Biochemist: The target is a phage tail assembly chaperone from Hydrogenophaga sp., or possibly one domain of it: MFNLTPSPTFRAQVPLSVPGSAKPLEVVFVFRHKTRSAMEKWLTRFVSGPSAEVLGEVIEGWELKRDGEAVEYSHTALAELCESYTPAMGEISDAYILEITRAKRKN

The starting binder is a nanobody, numbered sequentially rather than by an antibody scheme: QVQLVESGGGLVQPGRSLRLSCAASGYNLSKGITAWYRQAPGKQRELVASIAIPGITIYADSVKGRFTISRDNGKNTVYLQMNSLKPEDTAVYYCNVVTGDYWGQGTQVTVSS

Predicted structure:
Amino acid sequence: MFNLTPSPTFRAQVPLSVPGSAKPLEVVFVFRHKTRSAMEKWLTRFVSGPSAEVLGEVIEGWELKRDGEAVEYSHTALAELCESYTPAMGEISDAYILEITRAKRKN
Amino acid sequence: QVQLVESGGGLVQPGRSLRLSCAASGYNLSKGITAWYRQAPGKQRELVASIAIPGITIYADSVKGRFTISRDNGKNTVYLQMNSLKPEDTAVYYCNVVTGDYWGQGTQVTVSS
């Protein structure tokens, strides 16, 4: 059944680079759906001043672990991730943009 | 290591066109967000245009309808086509990979009679 009201969130895997590792760590993020116009407004703000705060506006949660233990999603934890792993902000935002602009995932 | 090299700037008369190029090495511009910024003397740097993926582009209101950002993935190059240039477009134009904090050296555009 087609639904004109999309789900408020969607899940995507984000390849996060880890210093000293040849392979990225795939982390599931839960992102907020936005209409095209709302996404473009958000993107304008993000490009003009990239920050964990603006990035966090499109994130509902994640499946991140530290030393085998789940890390609860929070604005503070996202900021810590982006501060500690320089490429992470770009890797997360790229995944969001790719996923929200594609009508169909490749398998 | 990442390098961004801007080219195509110059001195032109009002109403003319220029095409700026941003060629990258060590980074794949088809991934991520690439933007053009400009900075006029005594002013803060401002966003001019950005491209995230084909079909998702952003323009400052002051350049909308006159400037077009595009990307050639085969040449790993992002372009800024600047039409109907005005004296207020005079600035140093910088190419930037937004979240990677990679910047070019800038290219001067001067629009003067």
């Amino acid at each position: 059944m087609f639904n004109l009201t999309p789900s408020p969130t969607f899940r995507a895997q984000v390849p996060l680079s880890v210093p000293g590792s040849a392979k990225p760590l795939e982390v599931v993020f839960v992102f907020r759906h936005k209409t095209r116009s709302a996404m473009e407004k958000w993107l304008t703000r993000f490009v003009s001043g990239p920050s964990a705060e603006v990035l966090g506006e499109v994130i509902e949660g994640w499946e991140l672990k530290r030393d085998g233990e789940a890390v609860e999603y929070s604005h503070t934890a996202l900021a810590e991730l982006c501060e500690s792993y320089t490429p992470a902000m770009g890797e997360i935002s790229d995944a969001y943009i790719l996923e929200i602009t594609r009508a169909k995932r490749k398998n | 290591q990442v390098q961004l090299v801007e080219s195509g700037g110059g001195l032109v008369q009002p109403g003319r066109s220029l095409r700026l190029s941003c060629a990258a090495s060590g980074y794949n511009l088809s991934k991520g967000i690439t933007a053009w910024y400009r900075q006029a003397p005594g002013k803060q740097r401002e966003l001019v245009a950005s491209i995230a993926i084909p079909g998702i582009t952003i323009y400052a209101d002051s350049v909308k309808g006159r400037f077009t950002i595009s990307r050639d993935n085969g040449k790993n190059t992002v372009y800024l086509q600047m039409n109907s240039l005005k004296p207020e477009d005079t600035a140093v134009y910088y190419c930037n990979v937004v979240t990677g904090d990679y910047w070019g050296q800038g290219t001067q555009v001067t629009v003067s009679s």

How does it sit?

Structural biologist: Against a largely helical surface. The target's V47 is surrounded by binder I33, L47, S50 and V98, and its backbone hydrogen-bonds to binder Y37. In CDR2, A52, I56 and I58 cover target M39, L43, T44, I97 and T101. CDR3 reaches target F46, P50, M89 and G90. All structures and effects on binding here are computed, not measured.

Biochemist: How does binding shift with A to G at position 35, I to L at 58 and V to M at 98?

Structural biologist: Downward, in the prediction. M98 gains target F46, but binder I33 and T99 lose it. L58 lets go of target T44, and G35 gives up a faint touch on target V47.

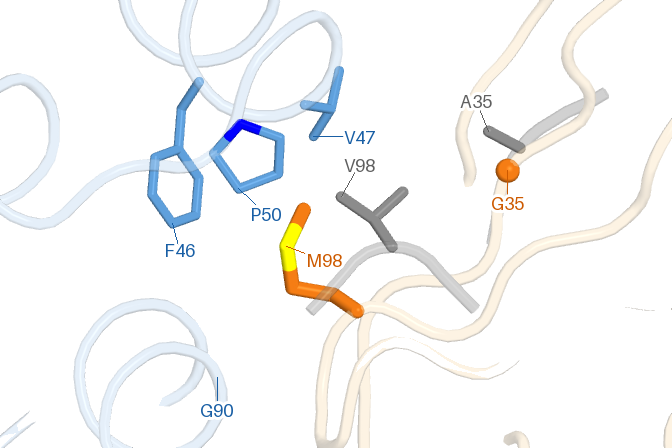
V to M at 98 and A to G at 35 near target F46, V47 and P50, with old side chains gray, new ones orange and target residues blue. Here and below, any dashes link polar atoms that lie close in one sampled model; only those that persist from model to model count as bonds in the text.

Biochemist: Suppose it had P to L at position 54, V to I at 98 and T to N at 99. A poorer binder?

Structural biologist: Yes, predicted poorer. L54 finds target T101 and N99 hydrogen-bonds to target D94, but CDR3 loses target F46, P50 and M89. The polar gain may not repay that hydrophobic loss.

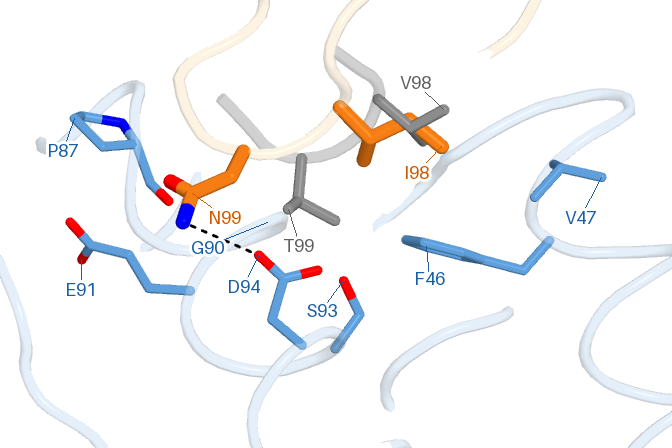
T to N at 99 and V to I at 98, overlaid near target F46, G90 and D94.

Biochemist: How would V to M at position 98 with T to N at 99 fare against the running best?

Structural biologist: Likely worse. M98 adds target F46 and N99 bonds to target D94, but binder I33 loses target F46 and V47, perhaps loosening the hydrophobic centre.

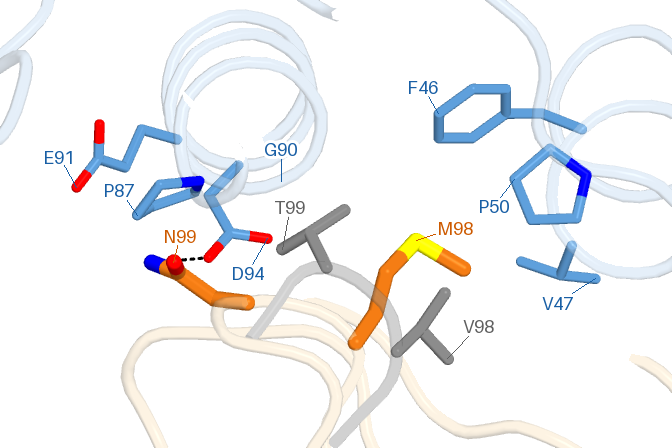
T to N at 99 and V to M at 98, overlaid near target F46, V47 and D94.

Biochemist: Do S to Y at position 50, I to V at 56 and V to T at 98 weaken or strengthen the association?

Structural biologist: They are predicted to weaken it. The binder moves, with bulky Y50 against target L43 and the shorter V56 off target M39. T98 bonds to target D94, but binder Y37's hydrogen bond disappears.

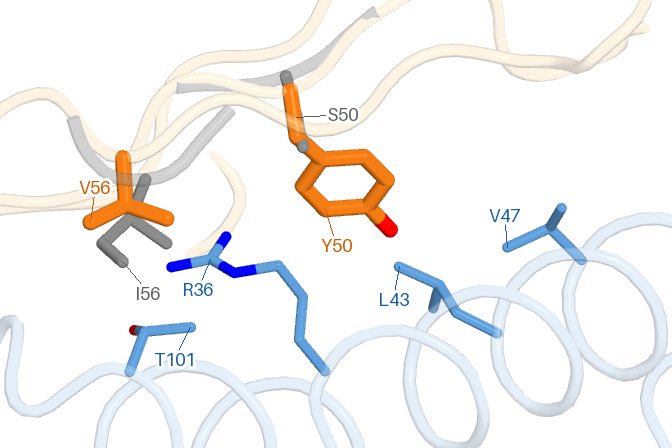
I to V at 56 and S to Y at 50, overlaid near target L43, V47 and T101.

Biochemist: With V to M at position 98, T to N at 99 and G to F at 100, is it less sticky?

Structural biologist: No, far stickier in the model, and this becomes the running best. The binder resettles. F100 lies against target P50, where glycine offered nothing. M98 holds target F46 and V47 and forms a backbone-to-backbone hydrogen bond with target G90, while binder Y27 and the I33 backbone bond to target D94. The first two swaps did worse by themselves, so F100 makes the difference in their company.

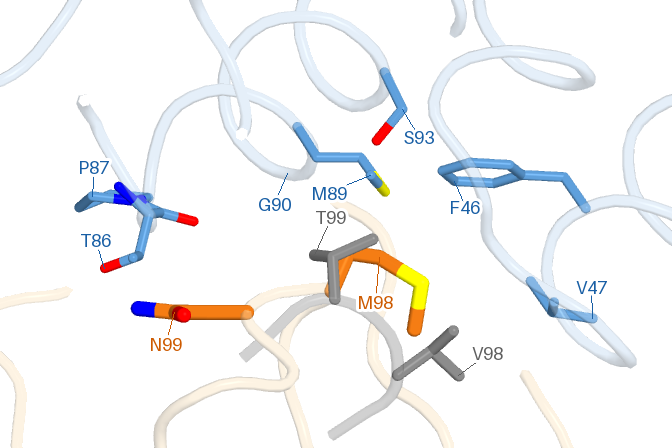
V to M at 98 and T to N at 99 near target F46, V47 and G90.

Biochemist: Does binding move with I to A at position 53 and G to E at 55?

Structural biologist: It is predicted to rise, so both carry forward. A53 only skims target I97, L98 and T101, as isoleucine did, plus A103. E55 has no lasting partner. The contacts don't explain the gain.

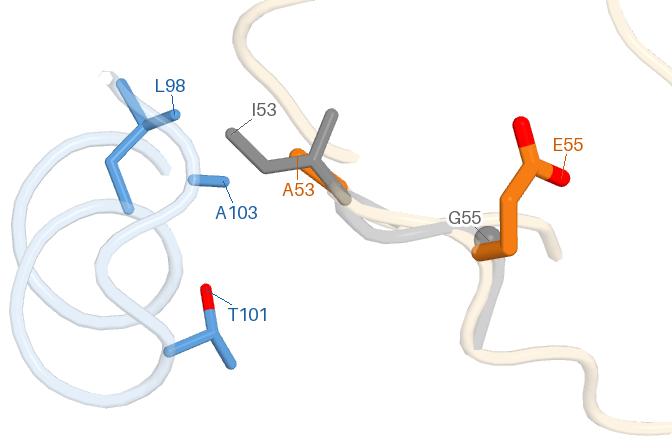
I to A at 53 and G to E at 55 near target L98, T101 and A103.

Biochemist: Would I to R at position 33, P to Y at 54 and I to W at 56 make it poorer?

Structural biologist: Far poorer, by prediction, with no reliable placement on the target. I33 had nestled among target L43, S93 and I97, plausibly a bad site for a charge, though the two large rings could also be responsible.

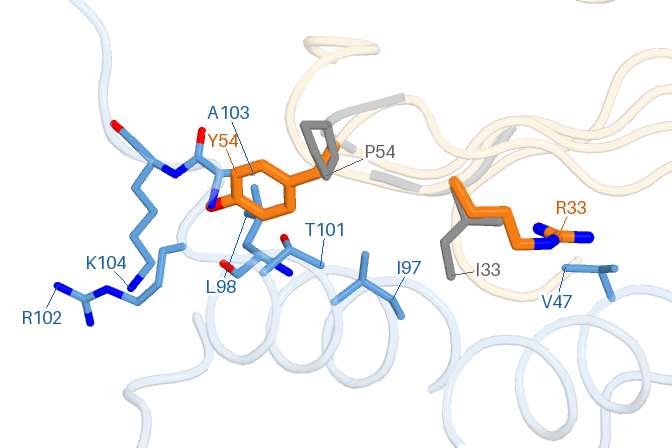
I to R at 33 and P to Y at 54, laid onto the earlier pose near target V47, I97 and T101.

Biochemist: How would A to G at position 53 with D to G at 101 compare?

Structural biologist: Likely worse. G53 only grazes target I97, G101 loses target T86, and M98 leaves target F46 and V47 and drops its backbone bond. Two glycines may make the loops too flexible.

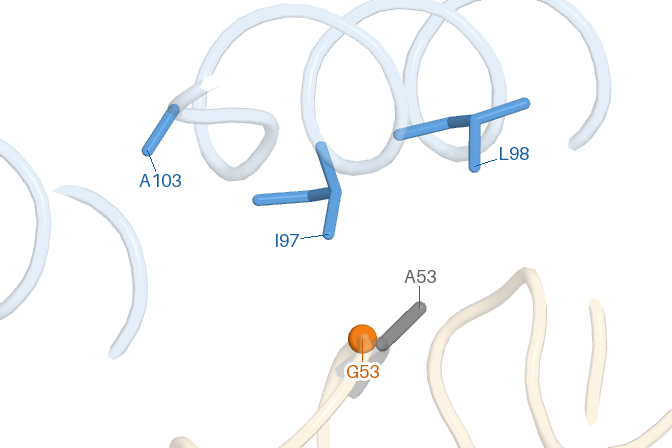
A to G at 53 near target I97, L98 and A103.

Biochemist: Is the association weaker or stronger with G to N at position 32 and I to L at both 56 and 58?

Structural biologist: About the same, in the prediction, so the running best stays. N32 gains a hydrogen bond to target D94 as binder Y27 loses one, possibly an even trade. L56 adds target E40 and L43, and L58 keeps isoleucine's partners.

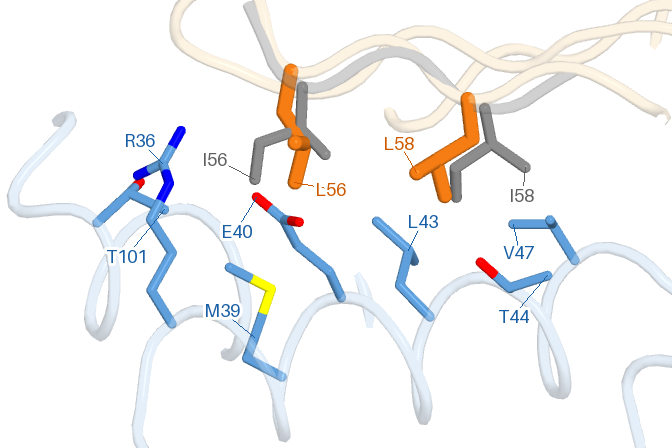
I to L at 56 and 58 near target M39, E40, L43 and T44.

Biochemist: Does it lose stickiness with K to G at position 31, A to F at 53 and M to T at 98?

Structural biologist: Yes, a large predicted loss. G31 changes little and F53 rests on target L98 and A103, but the short, polar T98 keeps only target F46, losing V47 and the bond to G90.

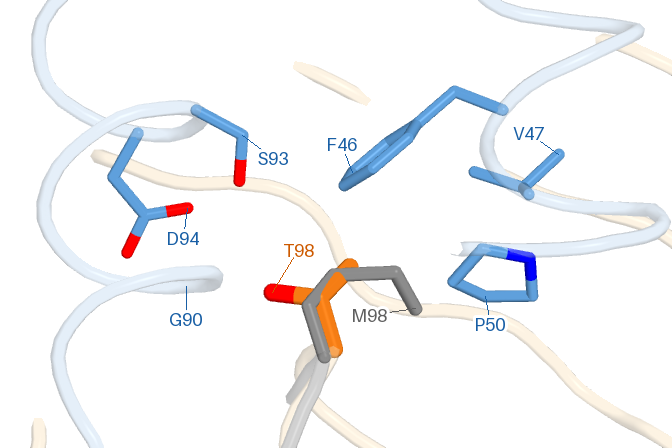
M to T at 98 near target F46, V47 and G90.

Biochemist: Which way does binding go with A to P at position 53 and F to M at 100?

Structural biologist: Upward in the model, giving a new running best. P53 sits firmly against target I97 and L98, and its ring may also stiffen CDR2. M100 keeps target P50, which binder M98 now reaches too. Either swap could carry the gain.

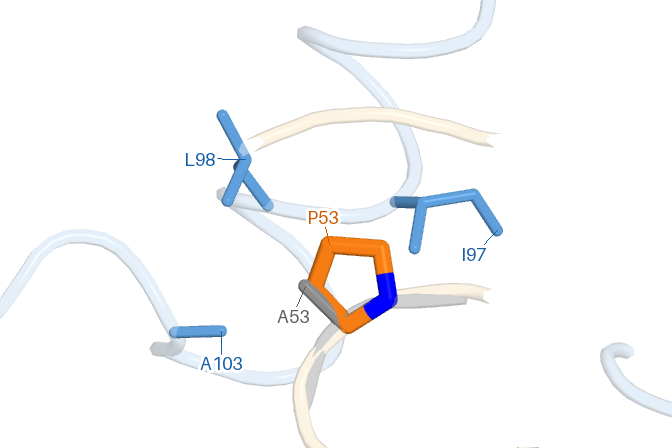
A to P at 53 near target I97, L98 and A103.

Biochemist: Suppose G to F at position 32 and M to T at 98 were present. Is it poorer?

Structural biologist: Yes, predicted much poorer. T98 merely brushes the target where methionine engaged F46, V47, P50 and G90. F32 puts a nonpolar ring against the target's acidic D94, which loses its bond from binder Y27.

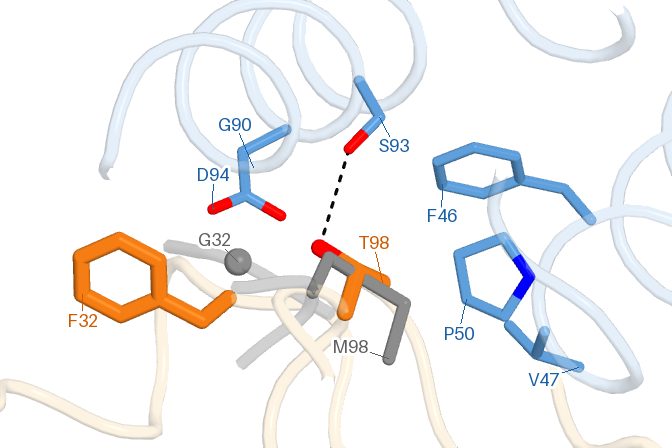
M to T at 98 and G to F at 32 near target F46, V47 and D94.

Biochemist: How would a mutant fare with P to L at position 53, I to L at 56 and M to L at 98?

Structural biologist: Likely far worse. L56 broadens its contacts, but L53 trades target I97 and L98 for T101 and A103. Binder L98 is hydrophobic yet loses target P50 and the G90 bond, so methionine's unbranched reach may matter.

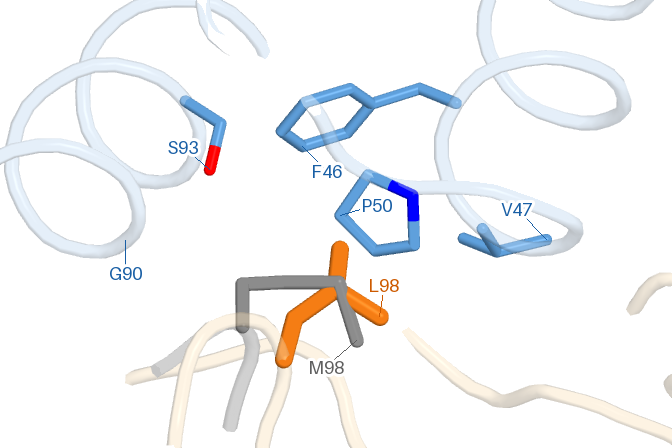
M to L at 98 near target F46, P50 and G90.

Biochemist: Do G to L at position 32 and I to L at both 56 and 58 weaken or strengthen it?

Structural biologist: They weaken it sharply, as computed. L32 presses on target D94, binder Y27 loses its bond, and L58 drops target V47. The same leucine pair was tolerated beside N32, which could hydrogen-bond. That casts suspicion on L32, although the running best has since changed.

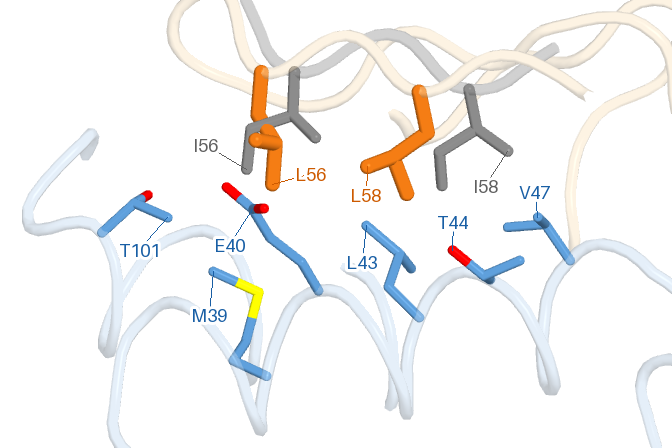
I to L at 58 and 56 near target M39, L43, T44 and V47.

Biochemist: Is it less sticky with P to Y at position 54, M to I at 98 and N to L at 99?

Structural biologist: Yes, far less in the model. The binder repositions, with L99 on target F46, P50 and M89 and I98 keeping only target V47. Y54 exchanges target A103 for R102. The bonds from binder 98 to target G90 and Y27 to target D94 both go.

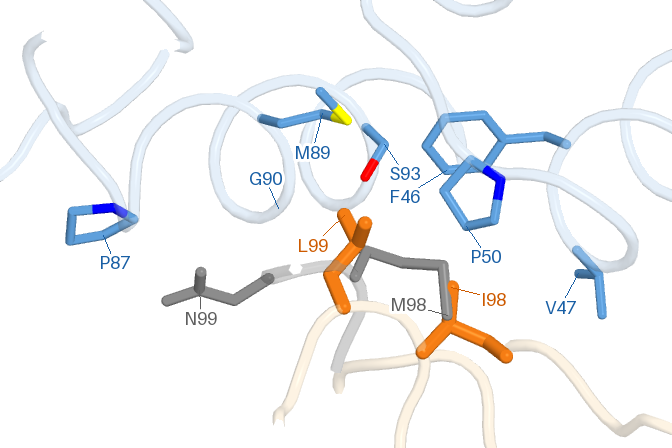
M to I at 98 and N to L at 99 near target F46, V47, P50 and M89.

Biochemist: What happens to binding with P to I at position 53 and I to V at 58?

Structural biologist: It is expected to fall. I53 only skims target I97 and L98, and V58, a carbon shorter, misses target L43. Both hydrophobic contacts thin out.

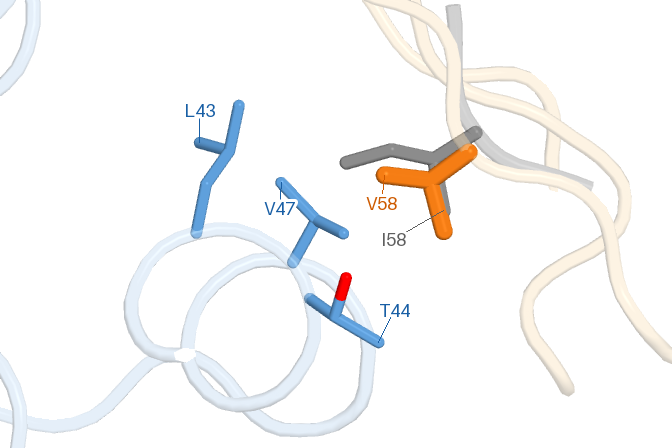
I to V at 58 near target L43, T44 and V47.

Biochemist: Would K to Y at position 31 and N to Y at 99 make a poorer binder?

Structural biologist: Yes, far poorer by prediction. Y31 keeps target L98. Y99 spreads across target F46, P50, M89 and G90, but binder M98 loses its backbone bond, suggesting the ring crowds it.

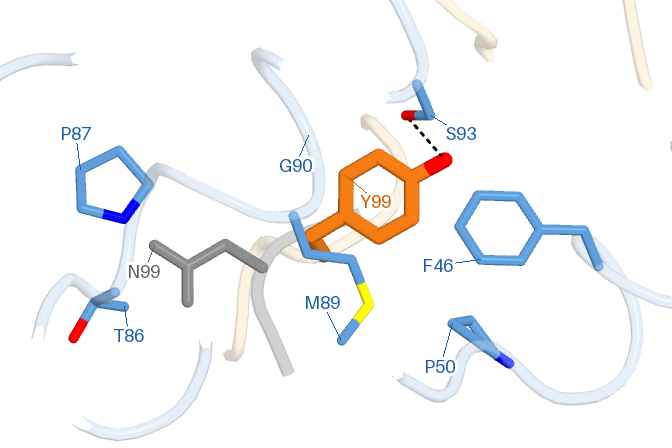
N to Y at 99 near target F46, P50, M89 and G90.

Biochemist: How would P to L at position 53 with M to V at 98 do against the running best?

Structural biologist: Likely much worse. V98 retains target F46, V47 and P50 but not the G90 bond. L53 hardly reaches target I97 and L98, and binder I33 loses target L43 and F46.

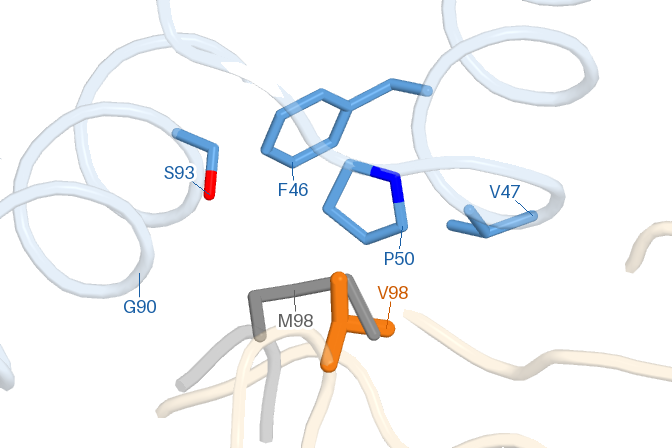
M to V at 98 near target F46, V47, P50 and G90.

Biochemist: And does P to I at position 53 with P to S at 54 weaken or strengthen the association?

Structural biologist: It is predicted to weaken it greatly. I53 keeps target L98 but loses I97, and S54 only grazes target T101 and A103. Binder Y27, K31 and I33 lose contacts too, so the prolines may help seat both loops.

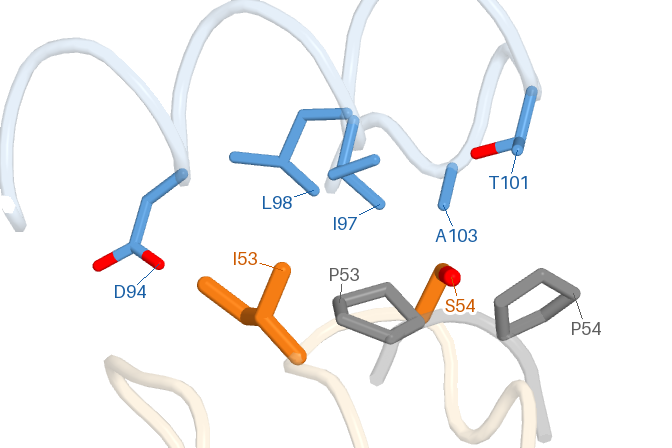
P to I at 53 and P to S at 54 near target I97, L98, T101 and A103.

Biochemist: Which design is best overall?

Structural biologist: The mutant carrying P53, E55, M98, N99 and M100, predicted to bind far better than the start, with a confidently modelled interface: QVQLVESGGGLVQPGRSLRLSCAASGYNLSKGITAWYRQAPGKQRELVASIAPPEITIYADSVKGRFTISRDNGKNTVYLQMNSLKPEDTAVYYCNVMNMDYWGQGTQVTVSS

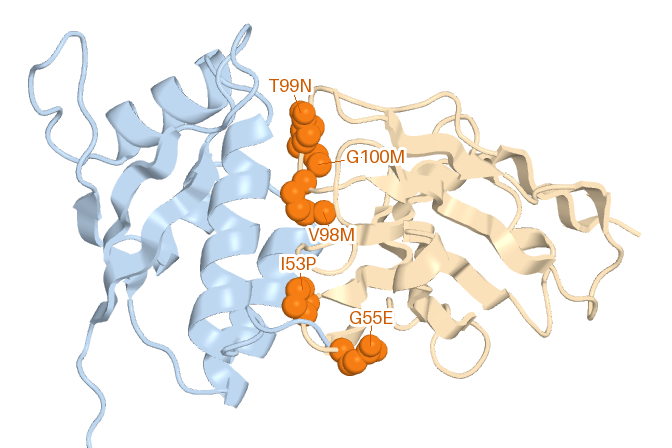
The final complex, target pale blue and binder pale orange, with side chains that differ from the start as orange spheres.

Biochemist: So what does this target want?

Structural biologist: The predictions favor hydrophobic cover on its L43, F46, V47 and P50, supplied by binder I33, I58, M98 and methionine or phenylalanine at 100. Binder I56 covers target M39, and compact prolines at 53 and 54 suit target I97, L98, T101 and A103. Hydrogen bonds frame that surface: binder Y37 to the target's V47 backbone, binder M98 to target G90, and binder Y27 and the I33 backbone to target D94.

In this arrangement they disfavor shorter or branched replacements for binder M98, large hydrophobic side chains at 32 or 99, and removing the prolines. Most swaps came in groups, so those individual preferences are inferences. Extra contacts at one position often fail to pay when neighbors lose theirs.